A largely helical surface that mixes acidic, basic, small polar and hydrophobic side chains poses a problem of fit: a binder must cover the nonpolar parts while leaving the polar groups with partners or water. The site here lies on the cell division protein ZapA from Gammaproteobacteria, and the binder is an antibody Fv. All structures and binding outcomes below come from computational prediction, not from measurement.

Target sequence: MSSNVVDIKILDRSYRVMCPDGQETALREAAKQLDERMVETRTSTKLTNMEQIAIMAALNLCHEWISERATERKKIAALEDKISLLQATIEKAIGDPRSEIRQSVKTQAVTENSAENPSNSERE

Starting design: VH: EVQLVESGGGLVQPGGSLRLSCAASGFDLDYYPLHWVRQAPGKGLEWVAYIYVSSGSTDYADSVKGRFTISADTSKNTAYLQMNSLRAEDTAVYYCSREKHGFNSPQAFVYWGQGTLVTVSS VL: DIQMTQSPSSLSASVGDRVTITCRASQAIDFYLAWYQQKPGKAPKLLIYAADVLQSGVPSRFSGSGSGTDFTLTISSLQPEDFATYYCQSYSDGYTFGQGTKVEIK

Computed backbone of the complex, before any changes:
Amino acid sequence: MSSNVVDIKILDRSYRVMCPDGQETALREAAKQLDERMVETRTSTKLTNMEQIAIMAALNLCHEWISERATERKKIAALEDKISLLQATIEKAIGDPRSEIRQSVKTQAVTENSAENPSNSERE
Amino acid sequence: EVQLVESGGGLVQPGGSLRLSCAASGFDLDYYPLHWVRQAPGKGLEWVAYIYVSSGSTDYADSVKGRFTISADTSKNTAYLQMNSLRAEDTAVYYCSREKHGFNSPQAFVYWGQGTLVTVSS
Amino acid sequence: DIQMTQSPSSLSASVGDRVTITCRASQAIDFYLAWYQQKPGKAPKLLIYAADVLQSGVPSRFSGSGSGTDFTLTISSLQPEDFATYYCQSYSDGYTFGQGTKVEIK
Repeated sequence: MSSNVVDIKILDRSYRVMCPDGQETALREAAKQLDERMVETRTSTKLTNMEQIAIMAALNLCHEWISERATERKKIAALEDKISLLQATIEKAIGDPRSEIRQSVKTQAVTENSAENPSNSERE
Repeated sequence: EVQLVESGGGLVQPGGSLRLSCAASGFDLDYYPLHWVRQAPGKGLEWVAYIYVSSGSTDYADSVKGRFTISADTSKNTAYLQMNSLRAEDTAVYYCSREKHGFNSPQAFVYWGQGTLVTVSS
Repeated sequence: DIQMTQSPSSLSASVGDRVTITCRASQAIDFYLAWYQQKPGKAPKLLIYAADVLQSGVPSRFSGSGSGTDFTLTISSLQPEDFATYYCQSYSDGYTFGQGTKVEIK
């Protein structure tokens, strides 16, 4: 297991970060994204203190993450509801083995000379 | 993608009531302040109200205070503007709008709906 | 209670012209000022915020300057799509818009 020191730049300051082998590209991309956010925060707030800029950028990043996850959870829940409804509809359409199927076999052997009448669908 | 769609505008008599809706998509309304801004025909823009659901905070322009109520239903991701005791000067296109971020300093309006027209006329 | 006064109320210009619009606040608003563009029948579009920060996707011919009470929007070389109405807006202690500046083709 190897790790390397990678130099990154945030707001024109250099930092040395330990990085596992094979993760250097991901680290540089993350540093680029962080730098872009801190530059935006500095320019939009006119703050000059590095700690304040970093805290503000991190708060906005965390807020975005929380909001996006909340939206995604709602989307997934809605899709799961639709899948459950579709699944129930399909099972009903293909004649899932149930008391209805047992009764149908009995009924055909004894009573009905025709398939289930659409106007007489059992429901309840 | 952030989208805002207003609805509920129409023609109403002075003293009447109307409820506008702003359906939000691409973000969770619970976490961002949402604003109403209006524009009378041939006139400029006027801020009307905001709601920030997370904090329970609302505020109104003096011109509508006591007559308009902003609310939200986060389960539908929709904000509402209940307008009562309507006057001719309330005639405008009503936009809903969202700020860029949810935290800290006041911010400019980045996202806008297409607007819904309210006409208050005898 | 902040009032925003734009100047001029309207102007006529040709494609390629440099256009300058000013906005004055009734009291100091630091840098909490935005500029919007609005075309007929459309919602406003944010151009500049924090007095001088260009919004993403806005062409670099737009720029803002000023702080405190006096602010300027500049279009360095007017394009056909820039004929619109422009609004300044304070977002310090409330949300107050200027009355607008209509930029028309000469």

Numbering runs sequentially along each chain, without an antibody numbering scheme. Initially, the heavy chain lies along the target helix bearing L59, H63, S67 and K74 and also reaches E40, while the light chain meets target T43 to K46. Each mutant is compared with the reference, the best design so far.

## Mutant 1

Heavy-chain G102V with light-chain V53A is predicted to improve binding. In CDR-H3, valine rests against target H63, which glycine only grazed, and neighbouring heavy-chain F103 gains a backbone hydrogen bond to target N60. The smaller A53 nearly loses target T43, so the added packing in CDR-H3 seems the likelier source of the gain. Both substitutions enter the reference.

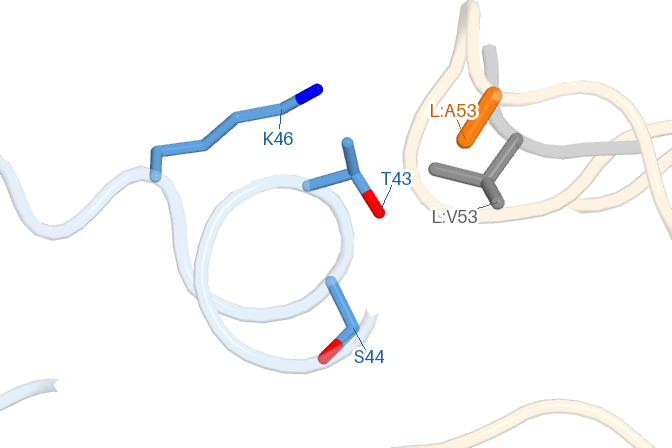
Light-chain V53A near target T43, S44 and K46, with the old side chain gray, the new one orange and target residues blue. Here and below, any dashes link polar atoms that lie close in one sampled model; the text counts only contacts that most of the models share.

## Mutant 2

With heavy-chain D28A, Y52D, F103Y and N104G, predicted affinity is higher. Y103 preserves phenylalanine's packing against target L59, N60 and H63 and adds a hydrogen bond to H63, as a hydroxyl beside an imidazole can. A28 gives up a salt bridge to target K74, though heavy-chain N77 now hydrogen-bonds to that lysine. G104 loses a hydrogen bond to target N60, and position 52 has no stable contact either way. The tyrosine may contribute, but credit cannot be assigned. All four are carried forward.

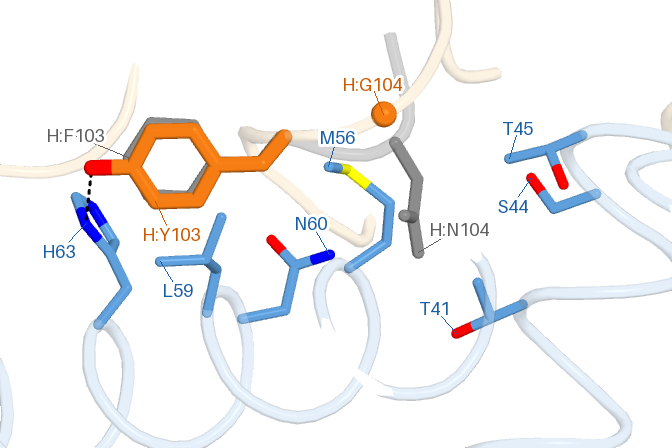
Heavy-chain F103Y and N104G with target T45, M56, L59, N60 and H63.

## Mutant 3

Heavy-chain A28L, Y31F, H101N and Y103F together have a negative predicted effect. L28 reaches target A70, T71 and K74 but loses the backbone hydrogen bond to S67. F31 keeps tyrosine's contacts, whereas N101 lets go of target E40 and F103 loses the side-chain hydrogen bond to H63. The new hydrophobic contact apparently cannot repay these polar losses, and the reference stands.

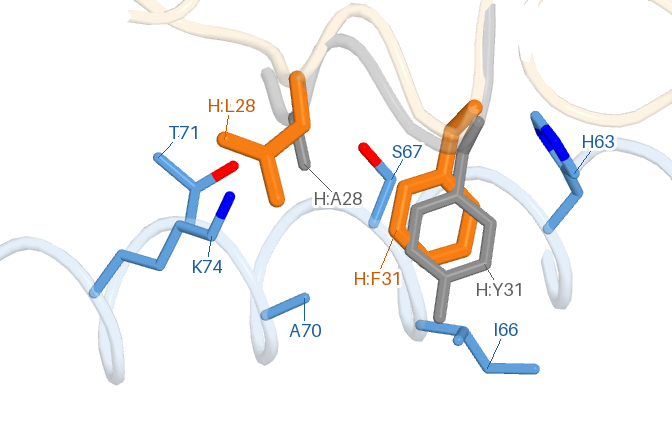
Heavy-chain Y31F and A28L beside target H63, I66, S67, A70, T71 and K74.

## Mutant 4

Heavy-chain F27L and K100N are predicted to impair binding severely. Lysine formed a salt bridge with target E40, which the short, neutral asparagine hardly reaches. F27 only brushed the target, yet with L27 the contacts of CDR-H1 shift, and heavy-chain D30 loses its salt bridge to target K74. Charge pairing thus fails at both ends of the site, a plausible explanation. Neither substitution is kept.

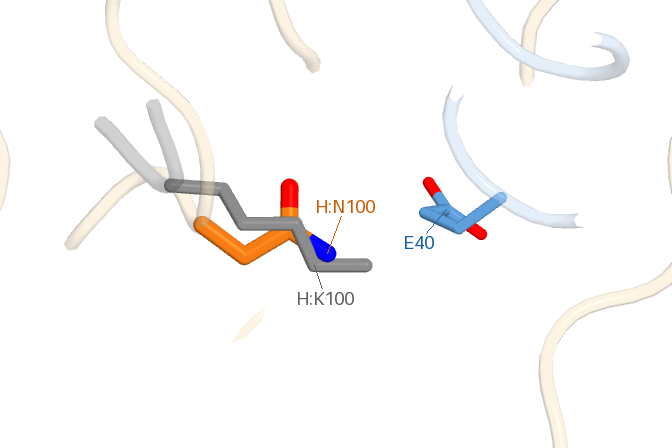
Heavy-chain K100N and target E40.

## Mutant 5

Predicted affinity falls with heavy-chain Y32L and Y103L. Y32 lay against target H63 and S67, while leucine scarcely meets H63. L103 retains its packing but cannot hydrogen-bond through its side chain. Although heavy-chain H101 picks up contacts with target H63 and E64, the result suggests that tyrosines suit this partly polar patch better. The reference is unchanged.

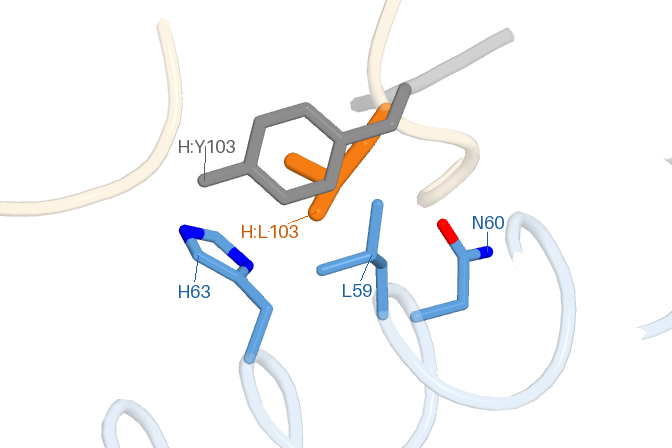
Heavy-chain Y103L against target L59, N60 and H63.

## Mutant 6

Combining heavy-chain K100S, V102G and Y103F with light-chain D93S lowers predicted affinity. Serine loses the salt bridge to target E40, glycine withdraws from N60 and H63, and phenylalanine drops the hydrogen bond to H63. Light-chain position 93 makes no lasting contact in either form, so the weakened CDR-H3 is the probable cause. The mutant is set aside.

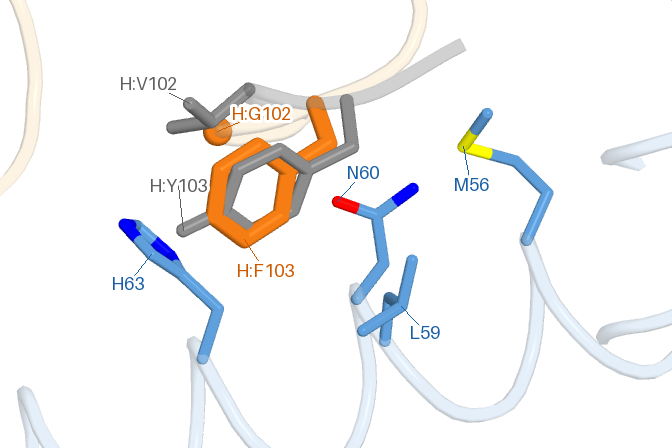
Heavy-chain Y103F and V102G near target M56, L59, N60 and H63.

## Mutant 7

For heavy-chain H101F, Y103F, G104L and S105P, the predicted effect is negative. F101 still touches target E40 and N60 but cannot donate histidine's hydrogen bond to the carboxylate. F103 again lacks the bond to target H63. L104 gains packing on target T45 and M56, while P105 retreats from T45. A more hydrophobic loop seems a poor exchange for hydrogen bonds, and the reference stays.

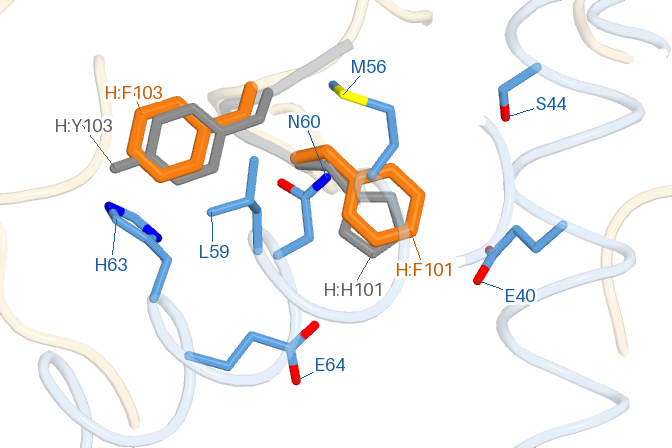
Heavy-chain Y103F and H101F among target E40, L59, N60, H63 and E64.

## Mutant 8

Heavy-chain F27P with light-chain F31Y gives much lower predicted affinity. Y31 keeps contact with target K46 and adds a hydrogen bond to the T45 backbone, and P27 is as peripheral as phenylalanine was. These direct contacts do not explain the drop. However, heavy-chain A28 loses packing on target S67 and N77 releases K74, so F27 may support the shape of CDR-H1, which would also fit mutant 4. Both substitutions are discarded.

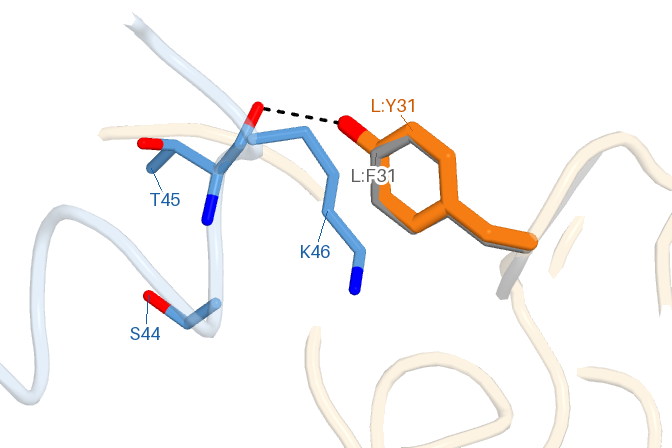
Light-chain F31Y beside target S44, T45 and K46.

## Mutant 9

Heavy-chain S105G and light-chain Y49V raise predicted affinity. G105 gives up contact with target T45, and the framework residue V49 loses tyrosine's hydrogen bond to T43 while staying against S44. Meanwhile light-chain A50 and A53 settle onto target S44 and T43, respectively. Removing bulk may let CDR-L2 sit closer to these small residues. This mutant becomes the reference.

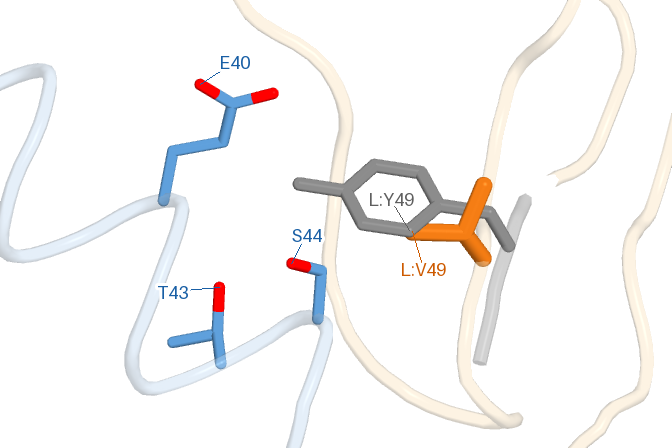
Light-chain Y49V near target E40, T43 and S44.

## Mutant 10

Heavy-chain G104K with light-chain F31L, D52K and A53K is predicted to impair binding greatly. K104 hydrogen-bonds to target S44, and K53 still touches T43. But L31 leaves target T45 and K46, K52 forfeits the salt bridge to K46, and light-chain A50 loses its backbone hydrogen bond there. Swapping an acid for a base near a lysine probably adds repulsion too. The reference holds.

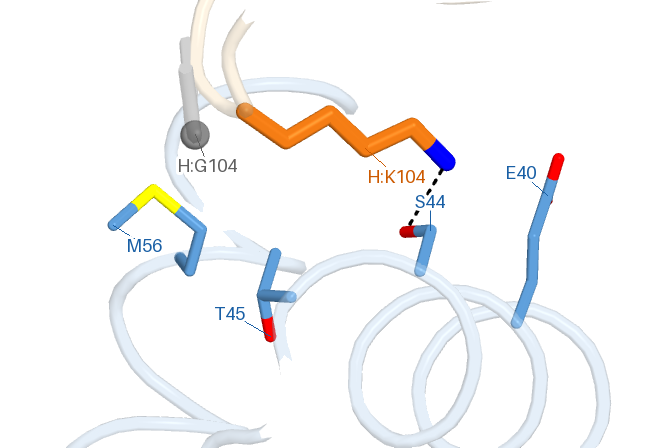
Heavy-chain G104K with target E40, S44, T45 and M56.

## Mutant 11

The predicted effect of heavy-chain D30N and Y32K is strongly negative. N30 reduces the salt bridge with target K74 to a hydrogen bond. K32 touches target H63 but no longer S67, and heavy-chain Y103 loses its hydrogen bond to H63. The missing negative charge and the missing ring may both matter. Neither substitution is retained.

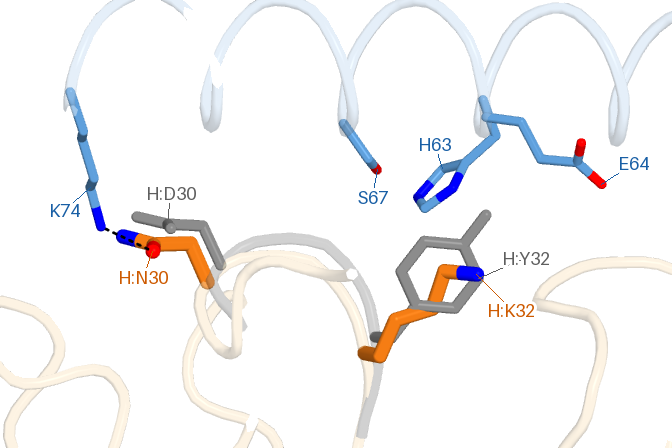
Heavy-chain Y32K and D30N near target H63, E64, S67 and K74.

## Mutant 12

Heavy-chain D30F and Y32R leave predicted affinity far lower. F30 has no steady target contact in place of the K74 salt bridge, and R32 meets target H63 without covering S67. As in mutant 11, CDR-H1 becomes more positive near a target lysine, which may be unfavorable. The reference remains.

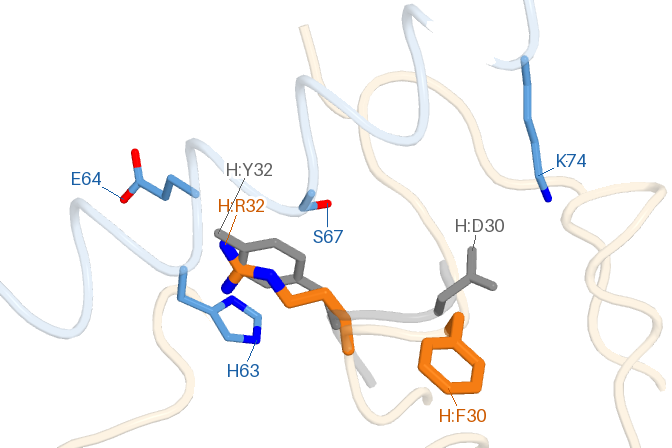
Heavy-chain Y32R and D30F near target H63, E64, S67 and K74.

## Mutant 13

Heavy-chain L29I and G104R, together with light-chain D52S and A53V, are predicted to impair binding. R104 gains a salt bridge to target E40 and a hydrogen bond to T41, while I29 and V53 keep their predecessors' contacts. Yet S52 cannot pair with target K46, and light-chain A50 again loses its backbone bond to it. Those losses seem to outweigh arginine's gains, and the mutant is dropped.

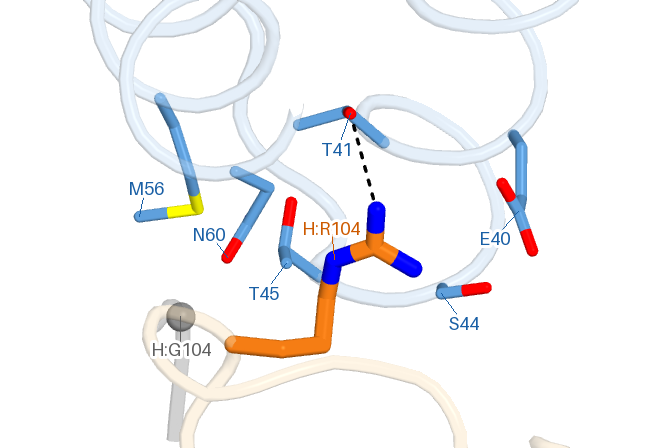
Heavy-chain G104R among target E40, T41, S44 and T45.

## Mutant 14

With heavy-chain Y32K and Y103L, predicted affinity drops sharply. K32 loses target S67, L103 loses H63 entirely, and heavy-chain Y31 no longer makes its backbone hydrogen bond to H63. Heavy-chain D30 is intact here, suggesting that disrupting the aromatic cluster around this histidine is costly in itself. The reference is kept.

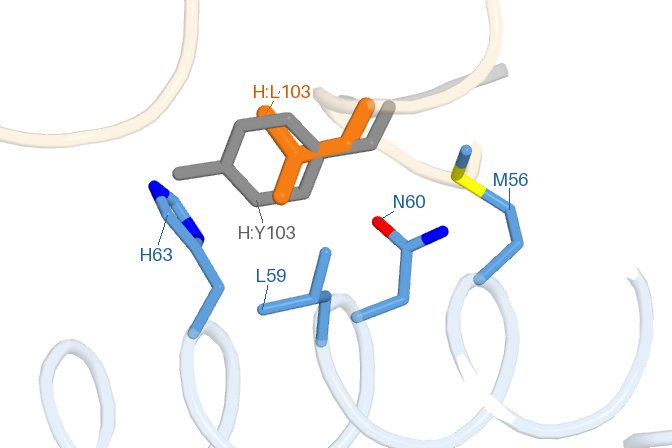
Heavy-chain Y103L beside target M56, L59, N60 and H63.

## Mutant 15

Heavy-chain Y32H, K100Y, Y103W and G104D have a negative predicted effect. H32 hydrogen-bonds to target S67 and D104 touches M56. However, Y100 meets target E40 without a salt bridge, and W103 keeps packing on L59 and H63 but loses the hydrogen bonds to N60 and H63. A ring alone seems insufficient at either position, and the reference stands.

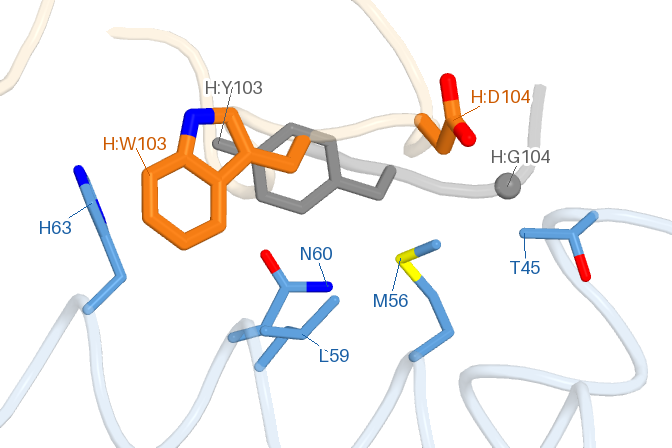
Heavy-chain Y103W and G104D with target T45, M56, L59, N60 and H63.

## What this target wants

The best design overall is mutant 9, carrying heavy-chain D28A, Y52D, G102V, F103Y, N104G and S105G and light-chain Y49V and V53A. Its predicted binding is far better than that of the starting design, although the modelled interface is only moderately confident.

Final design: VH: EVQLVESGGGLVQPGGSLRLSCAASGFALDYYPLHWVRQAPGKGLEWVAYIDVSSGSTDYADSVKGRFTISADTSKNTAYLQMNSLRAEDTAVYYCSREKHVYGGPQAFVYWGQGTLVTVSS VL: DIQMTQSPSSLSASVGDRVTITCRASQAIDFYLAWYQQKPGKAPKLLIVAADALQSGVPSRFSGSGSGTDFTLTISSLQPEDFATYYCQSYSDGYTFGQGTKVEIK

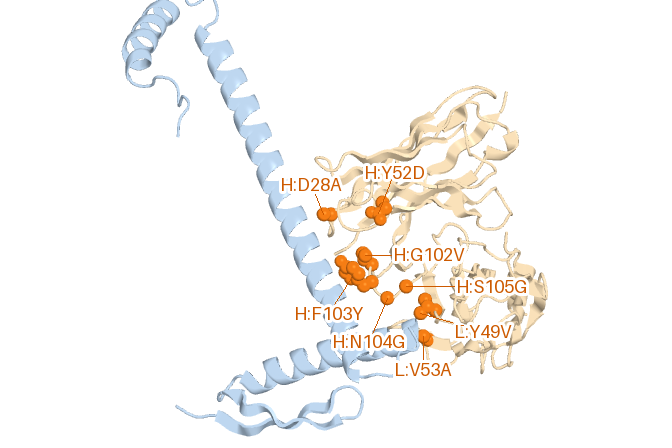
The whole final complex, with the target pale blue, the binder pale orange and side chains that differ from the start as orange spheres.

Every mutant changes several residues, so preferences at single positions remain inferences. At the centre, the predictions favor heavy-chain Y31, Y32, V102 and Y103 gathered around target H63, with Y103 supplying both a ring and a hydroxyl. Around this core they favor complementary charges: heavy-chain K100, assisted by H101, at target E40; heavy-chain D30 at target K74; and light-chain D52 at target K46, beside light-chain F31. Near target T43 to T45, they favor compact residues at light-chain 49 and 53 and glycines at heavy-chain 104 and 105.

The predictions argue against breaking those three salt bridges, replacing heavy-chain Y32 or Y103, trading hydrogen bonds for hydrophobic bulk in CDR-H3, and disturbing heavy-chain F27, even though it hardly meets the target.